# Antibody substitutions against a bacterial aldo/keto reductase

Our target is a bacterial aldo/keto reductase: MRSYFIPIFGYLIARRIDSLQPPYSLFWRQVEQDAMPFCVEQNISIIAYSSLAQGLLTGKFGPEHKFQEGDHRSKNKLFNGDNYQRAQQALAQLRPIADRHQCTLAQLSLAWLMSQPQTNAIAGFRNSAQAIDNAQAVEVKLSADELQDIDQIGRLVTDHLDDNPVMWDL

We start from this antibody Fv, with its heavy chain (HC) and light chain (LC) each numbered sequentially: VH: EVQLQQSGTVLARPGASVKMSCKASGYPFAVYDMHWVKQRPGQGLEWIGTIYPYNGLASYNQKFKGKAKLTAVTSASTAYMEVSSLTNEDSAVYYCTRQDRVGRPYLGYWGQGTSVTVSS VL: DVLMTQTPLSLPVSLGDQASISCRSSQSLLLLDISLFLEWYLQKPGQSPKLLIYKVSNRFSGVPDRFSGSGSGTDFTLKISRVEAEDLGVYYCFQNFRRATFGGGTKLEIK

A model of the two together, with the target as the first chain:
């Protein structure tokens, strides 16, 4: 499959049979402002990368977790300071919803993400446990009320982020 | 520009149903929530519910569950509300209003309102 | 559902006066960032409602700086520093955290 890339809204868009591959997760949603409406109008797929926010949305990192020096995540805006604390509190509020569905936080977050317009998640699904988690996330069916709750819980984090589509501090 | 054009005045009998429309233009209809608001003559605003046109899922104020039904046709950029089993208390102006994008979840754009009168 | 209670129901003023409108929620709108979900709307006679303030204190585009919002928790306030004739109408607070609700309205009118 062959594509050109065109810069639109700070992202590159592949031409025809086309996809946009932005960072996109419950905790990083800048793509929704302008690019997603355009993709819906033009029938362009959104193939989300960092769909679990570099593992943050799995819940495996606790509030007191320390990342080793040189860890790539130390430069990710979501893993620094107040953003990390907001993320941990948002995860705590997501747990009851995940428990009702008997699913993991990762599966819940992916189910929400895949419910978004034109959106599919990047996963190593052919050769990894992530592919199994993606398949199981498809079976999580969220009500309209649950989608709104998850959306609003995610905003505890995202409303404090800047509008820069770049996830990383320079 | 964003515009929401609502259907015209309705005169209805008690017990009937009315289906009103809200035609959207100037933006990608499918990805913005559409809200509906009721206002009886001389009264305040009541939130009825919301629909996300992309997936057709609706959420309702408990007071209006079973009374109002929200739908959307994305190919026509039109949201609909049906109010059933009409009584005099359903006589009101009904507004559609679009919620803004993620991160700005406010009702920035309003239709002109549809007046419904239920004769007793 | 969250109940929003506005006071006063009617607020008579002279032009040029300061006006203050209160809104109280039956539940705290505190999630980590309580200000995300509280809004103010103005409805002038014969017109659709128009957004004034979102996120407690942010003025919507085109709203004059004489309008200001404040508050936290369950208590919120809209102030108008110098009332003009174009400000007359009914003011509504609105919460959009969960199933959304409007306050009962406050009519701003001339003495």

Every structure and binding outcome here is predicted by computation rather than measured.

## HC R104→Q + LC L31→I + LC F37→L

We begin with three substitutions. HC R104 grazes target D163, LC L31 rests on target Q93, and LC F37 lies against target Q152. The mutant is predicted to bind far worse than the starting design, our baseline. It has no reliable placement on the target, and we cannot tell which substitution is responsible.

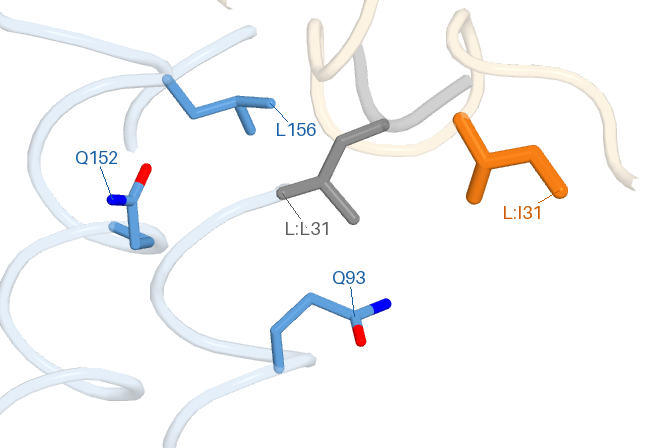
LC L31→I is shown near target Q93, Q152 and L156, with the old side chain gray, the new one orange and target residues blue. Throughout, dashed lines are the polar contacts of just the one model drawn; the text goes by what most predictions agree on, which may be fewer bonds.

## HC P28→H + HC V31→L + HC A58→F

HC P28 touches target P37 and E41, HC V31 sits against target P37, V40 and P117, and HC A58 just reaches target A144. The calculation strongly disfavors this combination and gives no dependable pose. All three side chains grow, so crowding is plausible, though we cannot locate it.

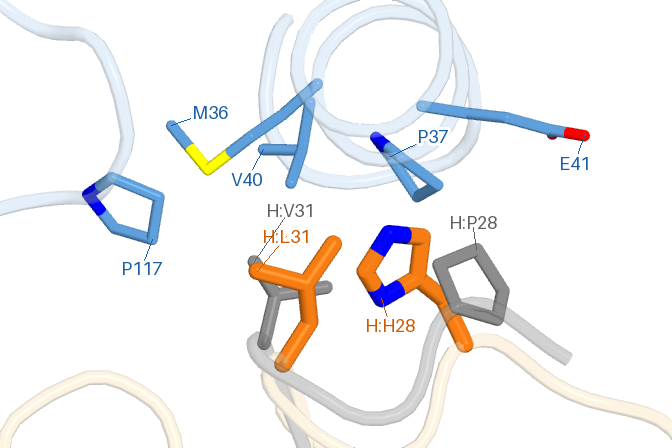
HC V31→L and HC P28→H appear with target M36, P37, V40, E41 and P117.

## HC G103→D + LC D33→E + LC R98→L

HC G103 only brushes target R155 and D159, LC D33 has no consistent partner, and LC R98 forms a salt bridge with target D149. Together the substitutions are predicted to be deleterious.

HC D103 hydrogen bonds to target Q33 and, through its backbone, to target R155, while LC E33 bonds to target H160. LC L98 lies against target D149 and makes a backbone hydrogen bond to target Q152, and LC L31 leaves target Q93. Losing the salt bridge while adding negative charge near an acidic surface may outweigh the new contacts.

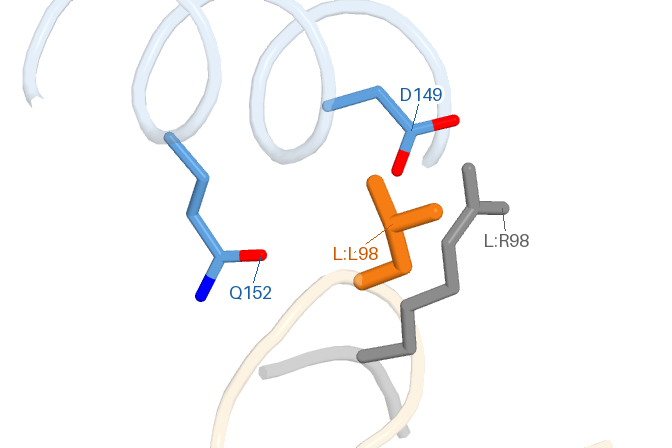
LC R98→L is drawn beside target D149 and Q152.

## HC L57→W

Now take a single substitution in CDR-H2, where HC L57 leans on target A144. Predicted binding is greatly reduced. No convincing complex emerges, perhaps because the indole ring is too large for the space leucine occupies.

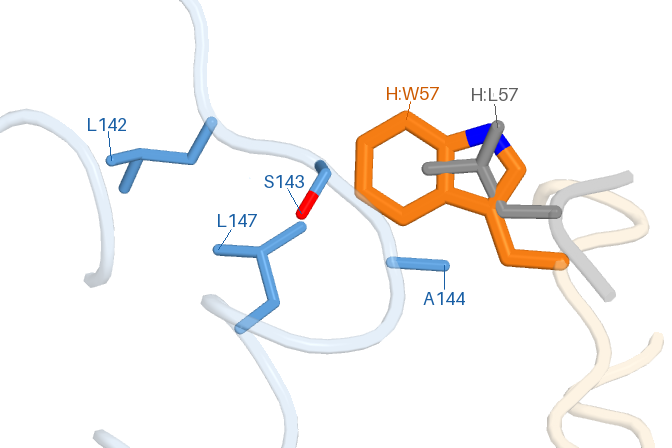
HC L57→W is shown with target L142, S143, A144 and L147.

## HC L57→I

The same leucine, resting on target A144, now becomes its isomer. This mutant is predicted to bind worse than the baseline. Its pose is too uncertain to read, but volume cannot be the explanation. Shape may matter here too, since isoleucine branches closer to the backbone.

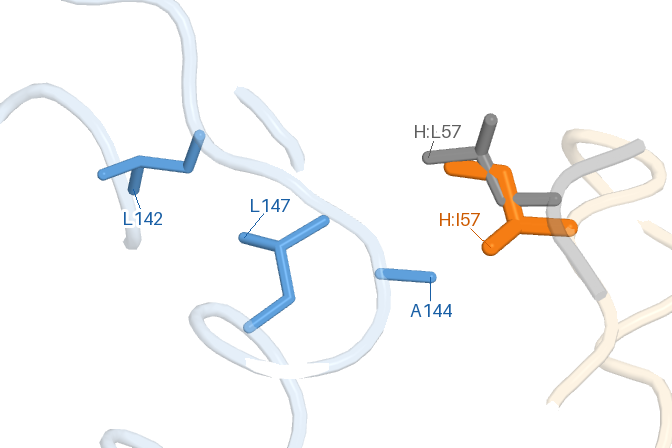
HC L57→I appears next to target L142, A144 and L147.

## HC P28→T

In CDR-H1, HC P28 lies against P37 and E41 on a target helix. Threonine is predicted to stabilize the complex, and this mutant becomes our baseline.

HC T28 keeps both contacts, adds target V40 and hydrogen bonds to target E41. Elsewhere, HC R101 gains a salt bridge with target D151, while LC L31 loses target Q93. The benefit could come from the fit of threonine against the helix, or from freeing the loop of proline's constraint.

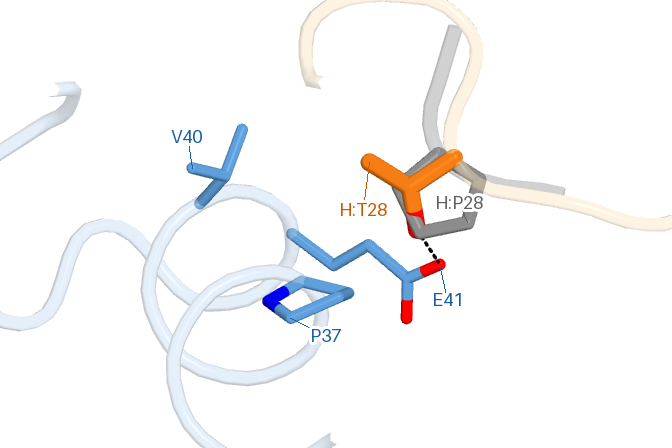
HC P28→T is shown with target P37, V40 and E41.

## HC Y54→M

HC Y54 rests on target P117 and hydrogen bonds to the backbone of target Q118. Methionine is strongly disfavored by the calculation. We get no trustworthy pose, but chemistry suggests a reason: methionine offers neither a flat ring to lay against proline nor a hydroxyl to bond with the backbone.

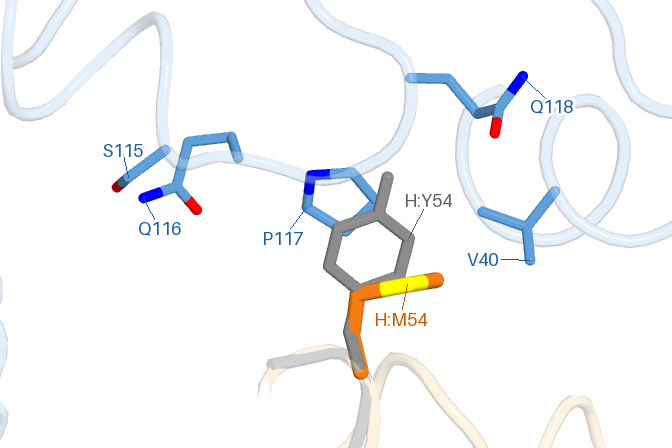
HC Y54→M is drawn among target V40, S115, Q116, P117 and Q118.

## LC R99→N

Over in CDR-L3, LC R99 makes a salt bridge with target D145. With asparagine, predicted binding is sharply reduced. The antibody cannot be placed with confidence, and a likely cause is that a short, neutral amide cannot replace the charge pair.

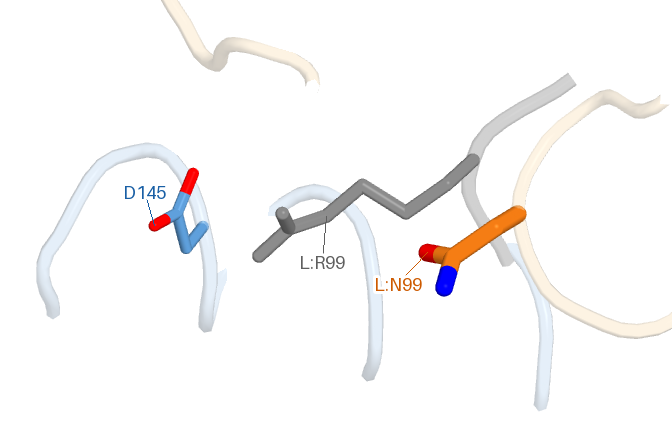
LC R99→N appears beside target D145.

## HC T28→I

We return to HC T28, which touches target P37, V40 and E41 and hydrogen bonds to that glutamate. Isoleucine is predicted to be roughly neutral, so we keep threonine.

HC I28 retains target P37 and E41, but the hydrogen bond and the target V40 contact disappear, as does the bridge from HC R101 to target D151. Apparently none of these is essential. What the two residues share, a beta branch and no proline ring, may matter more.

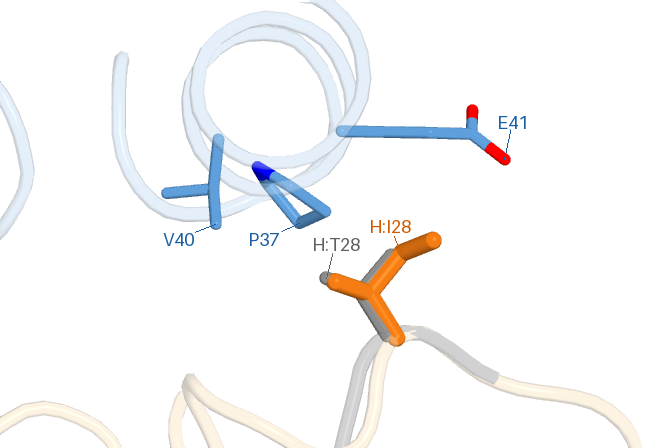
HC T28→I is pictured with target P37, V40 and E41.

## HC L57→E

Here HC L57, the neighbor of target A144, takes on a negative charge. The substitution is predicted to destabilize the complex. Glutamate still touches target A144, but HC R101 loses its bridge to target D151. That loss was tolerated with HC T28→I, so a likelier cost is placing a carboxylate against a nonpolar patch.

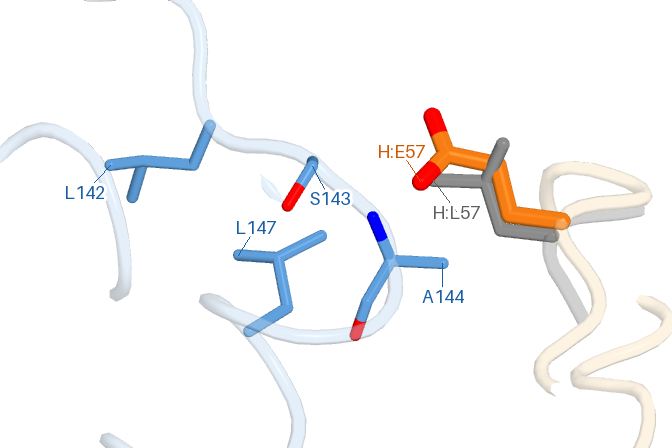
HC L57→E is shown near target L142, S143, A144 and L147.

## HC G103→R

In CDR-H3, HC G103 makes only glancing contact with target R155 and D159. Predicted binding is improved, and arginine joins HC T28 in the baseline.

HC R103 reaches target D163 to form a salt bridge, and LC R98 picks up packing and a salt bridge with target D149. Meanwhile HC R101 loses its bonds to target E32 and Q116, and LC L32 leaves target Q89. A long, positive side chain seems to suit this acidic stretch, which fits the earlier result for the mutant carrying aspartate here.

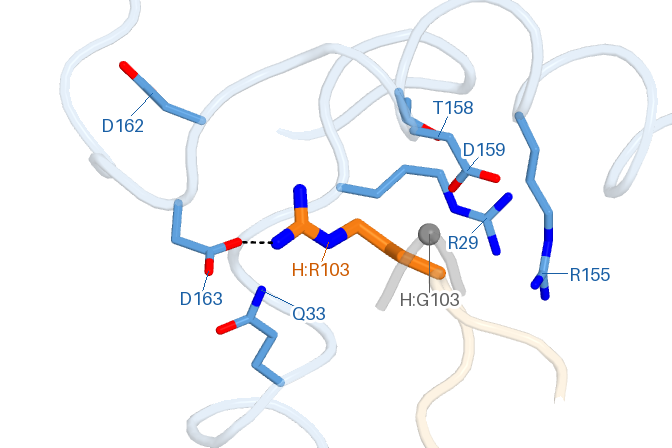
HC G103→R is drawn with target residues including R155, T158, D159, D162 and D163.

## HC V102→D

Next door, HC V102 sits against target E32. The calculation disfavors aspartate at this position. HC D102 makes a backbone hydrogen bond to target R155, but its carboxylate lies close to that of target E32, so repulsion is a plausible cause. Although HC R101 regains its bridge to target E32, LC L32 and L36 lose target Q93 and H160, respectively.

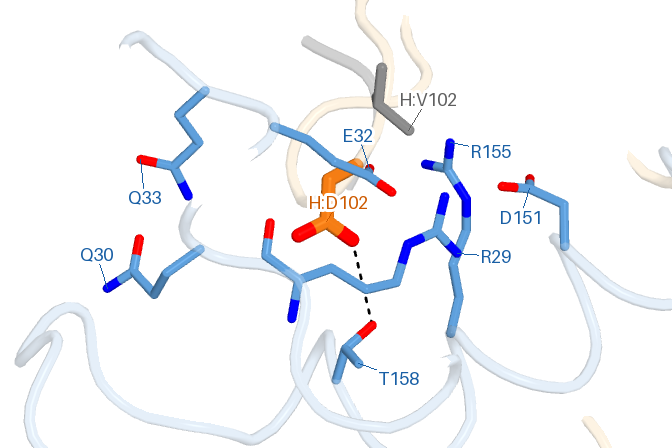
HC V102→D appears among target residues including R29, Q30, E32 and R155.

## HC Y54→M with HC R103 in place

In the current baseline, HC Y54 still lies on target P117 and bonds to the backbone of target Q118. The methionine mutant is again predicted to bind far worse.

This time we have a pose to read. HC M54 keeps the target P117 contact but lacks the hydrogen bond. Elsewhere, LC R99 gains packing against target D145 and LC L32 loses target Q93. Simply touching the proline appears insufficient, though we cannot separate the value of tyrosine's ring from that of its hydroxyl.

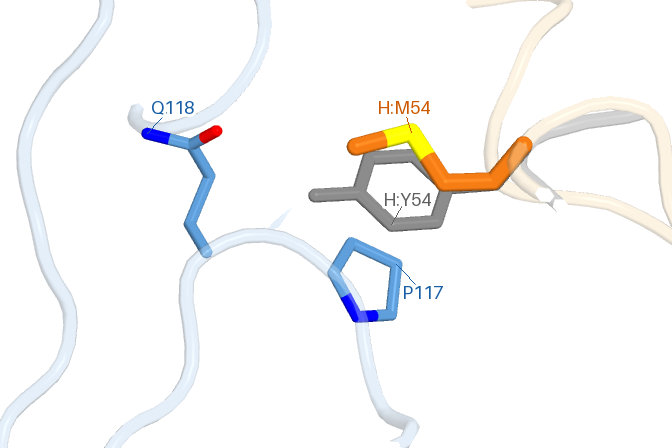
HC Y54→M is shown beside target P117 and Q118.

## HC T28→P + HC V102→G + LC R98→G

HC T28 contacts target P37, V40 and E41, and HC V102 touches target E32. LC R98 pairs with target D149 and makes a backbone hydrogen bond to target Q152. This combination is predicted to be strongly deleterious.

HC P28 gives up target V40 and the hydrogen bond to target E41. The glycines make only backbone bonds, HC G102 to target R155 and LC G98 to target Q148 and Q152, while HC R101 gains a bond to the backbone of target E32. Restoring proline, removing two side chains and loosening two loops could all contribute.

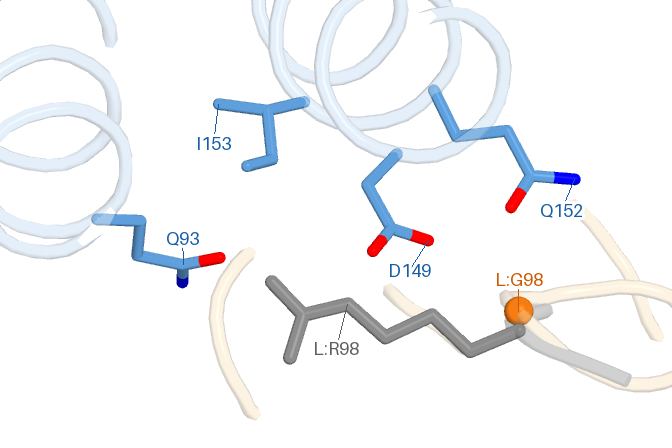
LC R98→G is pictured with target Q93, D149, Q152 and I153.

## HC Y52→I + HC N55→Q + HC V102→Y

HC Y52 leans on target P117, HC N55 scarcely reaches target L147, and HC V102 rests against target E32. The mutant is predicted to bind better and becomes the baseline.

HC I52 lies against nonpolar target A144 and L147, and the longer HC Q55 hydrogen bonds to the backbone of target S115. HC Y102 covers target R29 and Q30, bonding to that glutamine and, by its backbone, to target R155. HC V31, Y54 and R101 also gain packing with target M36, Q116 and E32, respectively. A closer overall fit may explain the gain, but we cannot credit any one substitution.

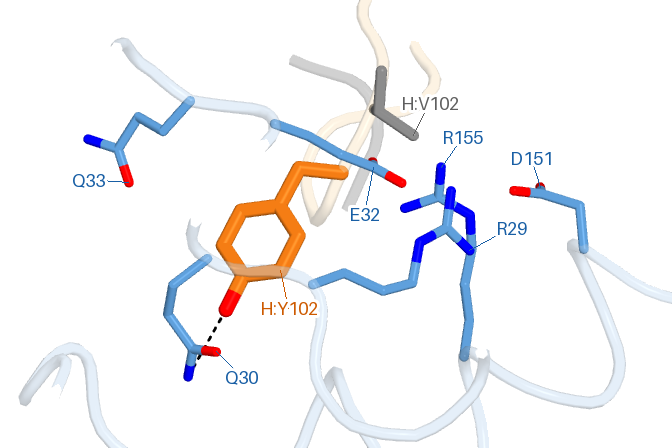
HC V102→Y is shown with target R29, Q30, E32, Q33, D151 and R155.

## HC P28→T + HC Y52→I + HC N55→Q + HC V102→Y + HC G103→R

Our best design carries these five substitutions and is predicted to bind far better than the start, with a confidently modelled interface.

Here is its sequence: VH: EVQLQQSGTVLARPGASVKMSCKASGYTFAVYDMHWVKQRPGQGLEWIGTIIPYQGLASYNQKFKGKAKLTAVTSASTAYMEVSSLTNEDSAVYYCTRQDRYRRPYLGYWGQGTSVTVSS VL: DVLMTQTPLSLPVSLGDQASISCRSSQSLLLLDISLFLEWYLQKPGQSPKLLIYKVSNRFSGVPDRFSGSGSGTDFTLKISRVEAEDLGVYYCFQNFRRATFGGGTKLEIK

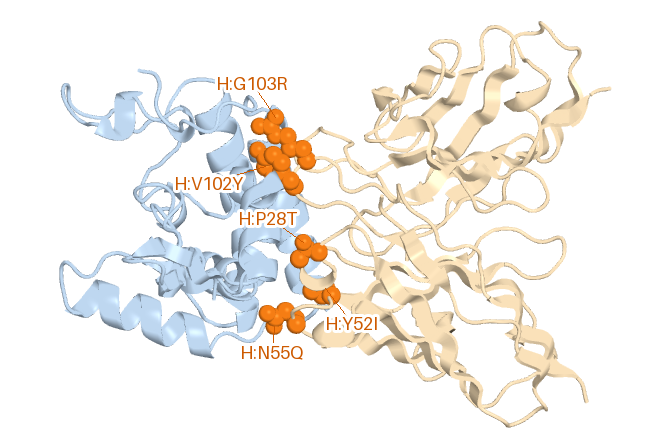
The whole final complex is shown with the target pale blue, the antibody pale orange and the side chains that differ from the start as orange spheres.

So what does this target want? Against the helix bearing target P37, V40 and E41, the predictions favor threonine or isoleucine at HC 28, alongside the retained HC V31. They favor tyrosine at HC 54 for target P117 and Q118, and leucine at HC 57 for target A144. HC I52, Q55 and Y102 are favored as a set.

Near the target's aspartates, the predictions favor positive charge, most clearly arginine at HC 103 for target D163. LC R99 also seems worth keeping, although its bridge to target D145 is not among the final contacts. LC K55 pairs with target D159 and LC R98 touches target D149, while LC L31, L32, L36 and F37 cover the surface around target Q93, Q152 and L156. None of these six is tested alone.

The predictions argue against acidic side chains at HC 57 or 102, tryptophan or isoleucine at HC 57, methionine at HC 54, asparagine at LC 99 and a return to proline at HC 28.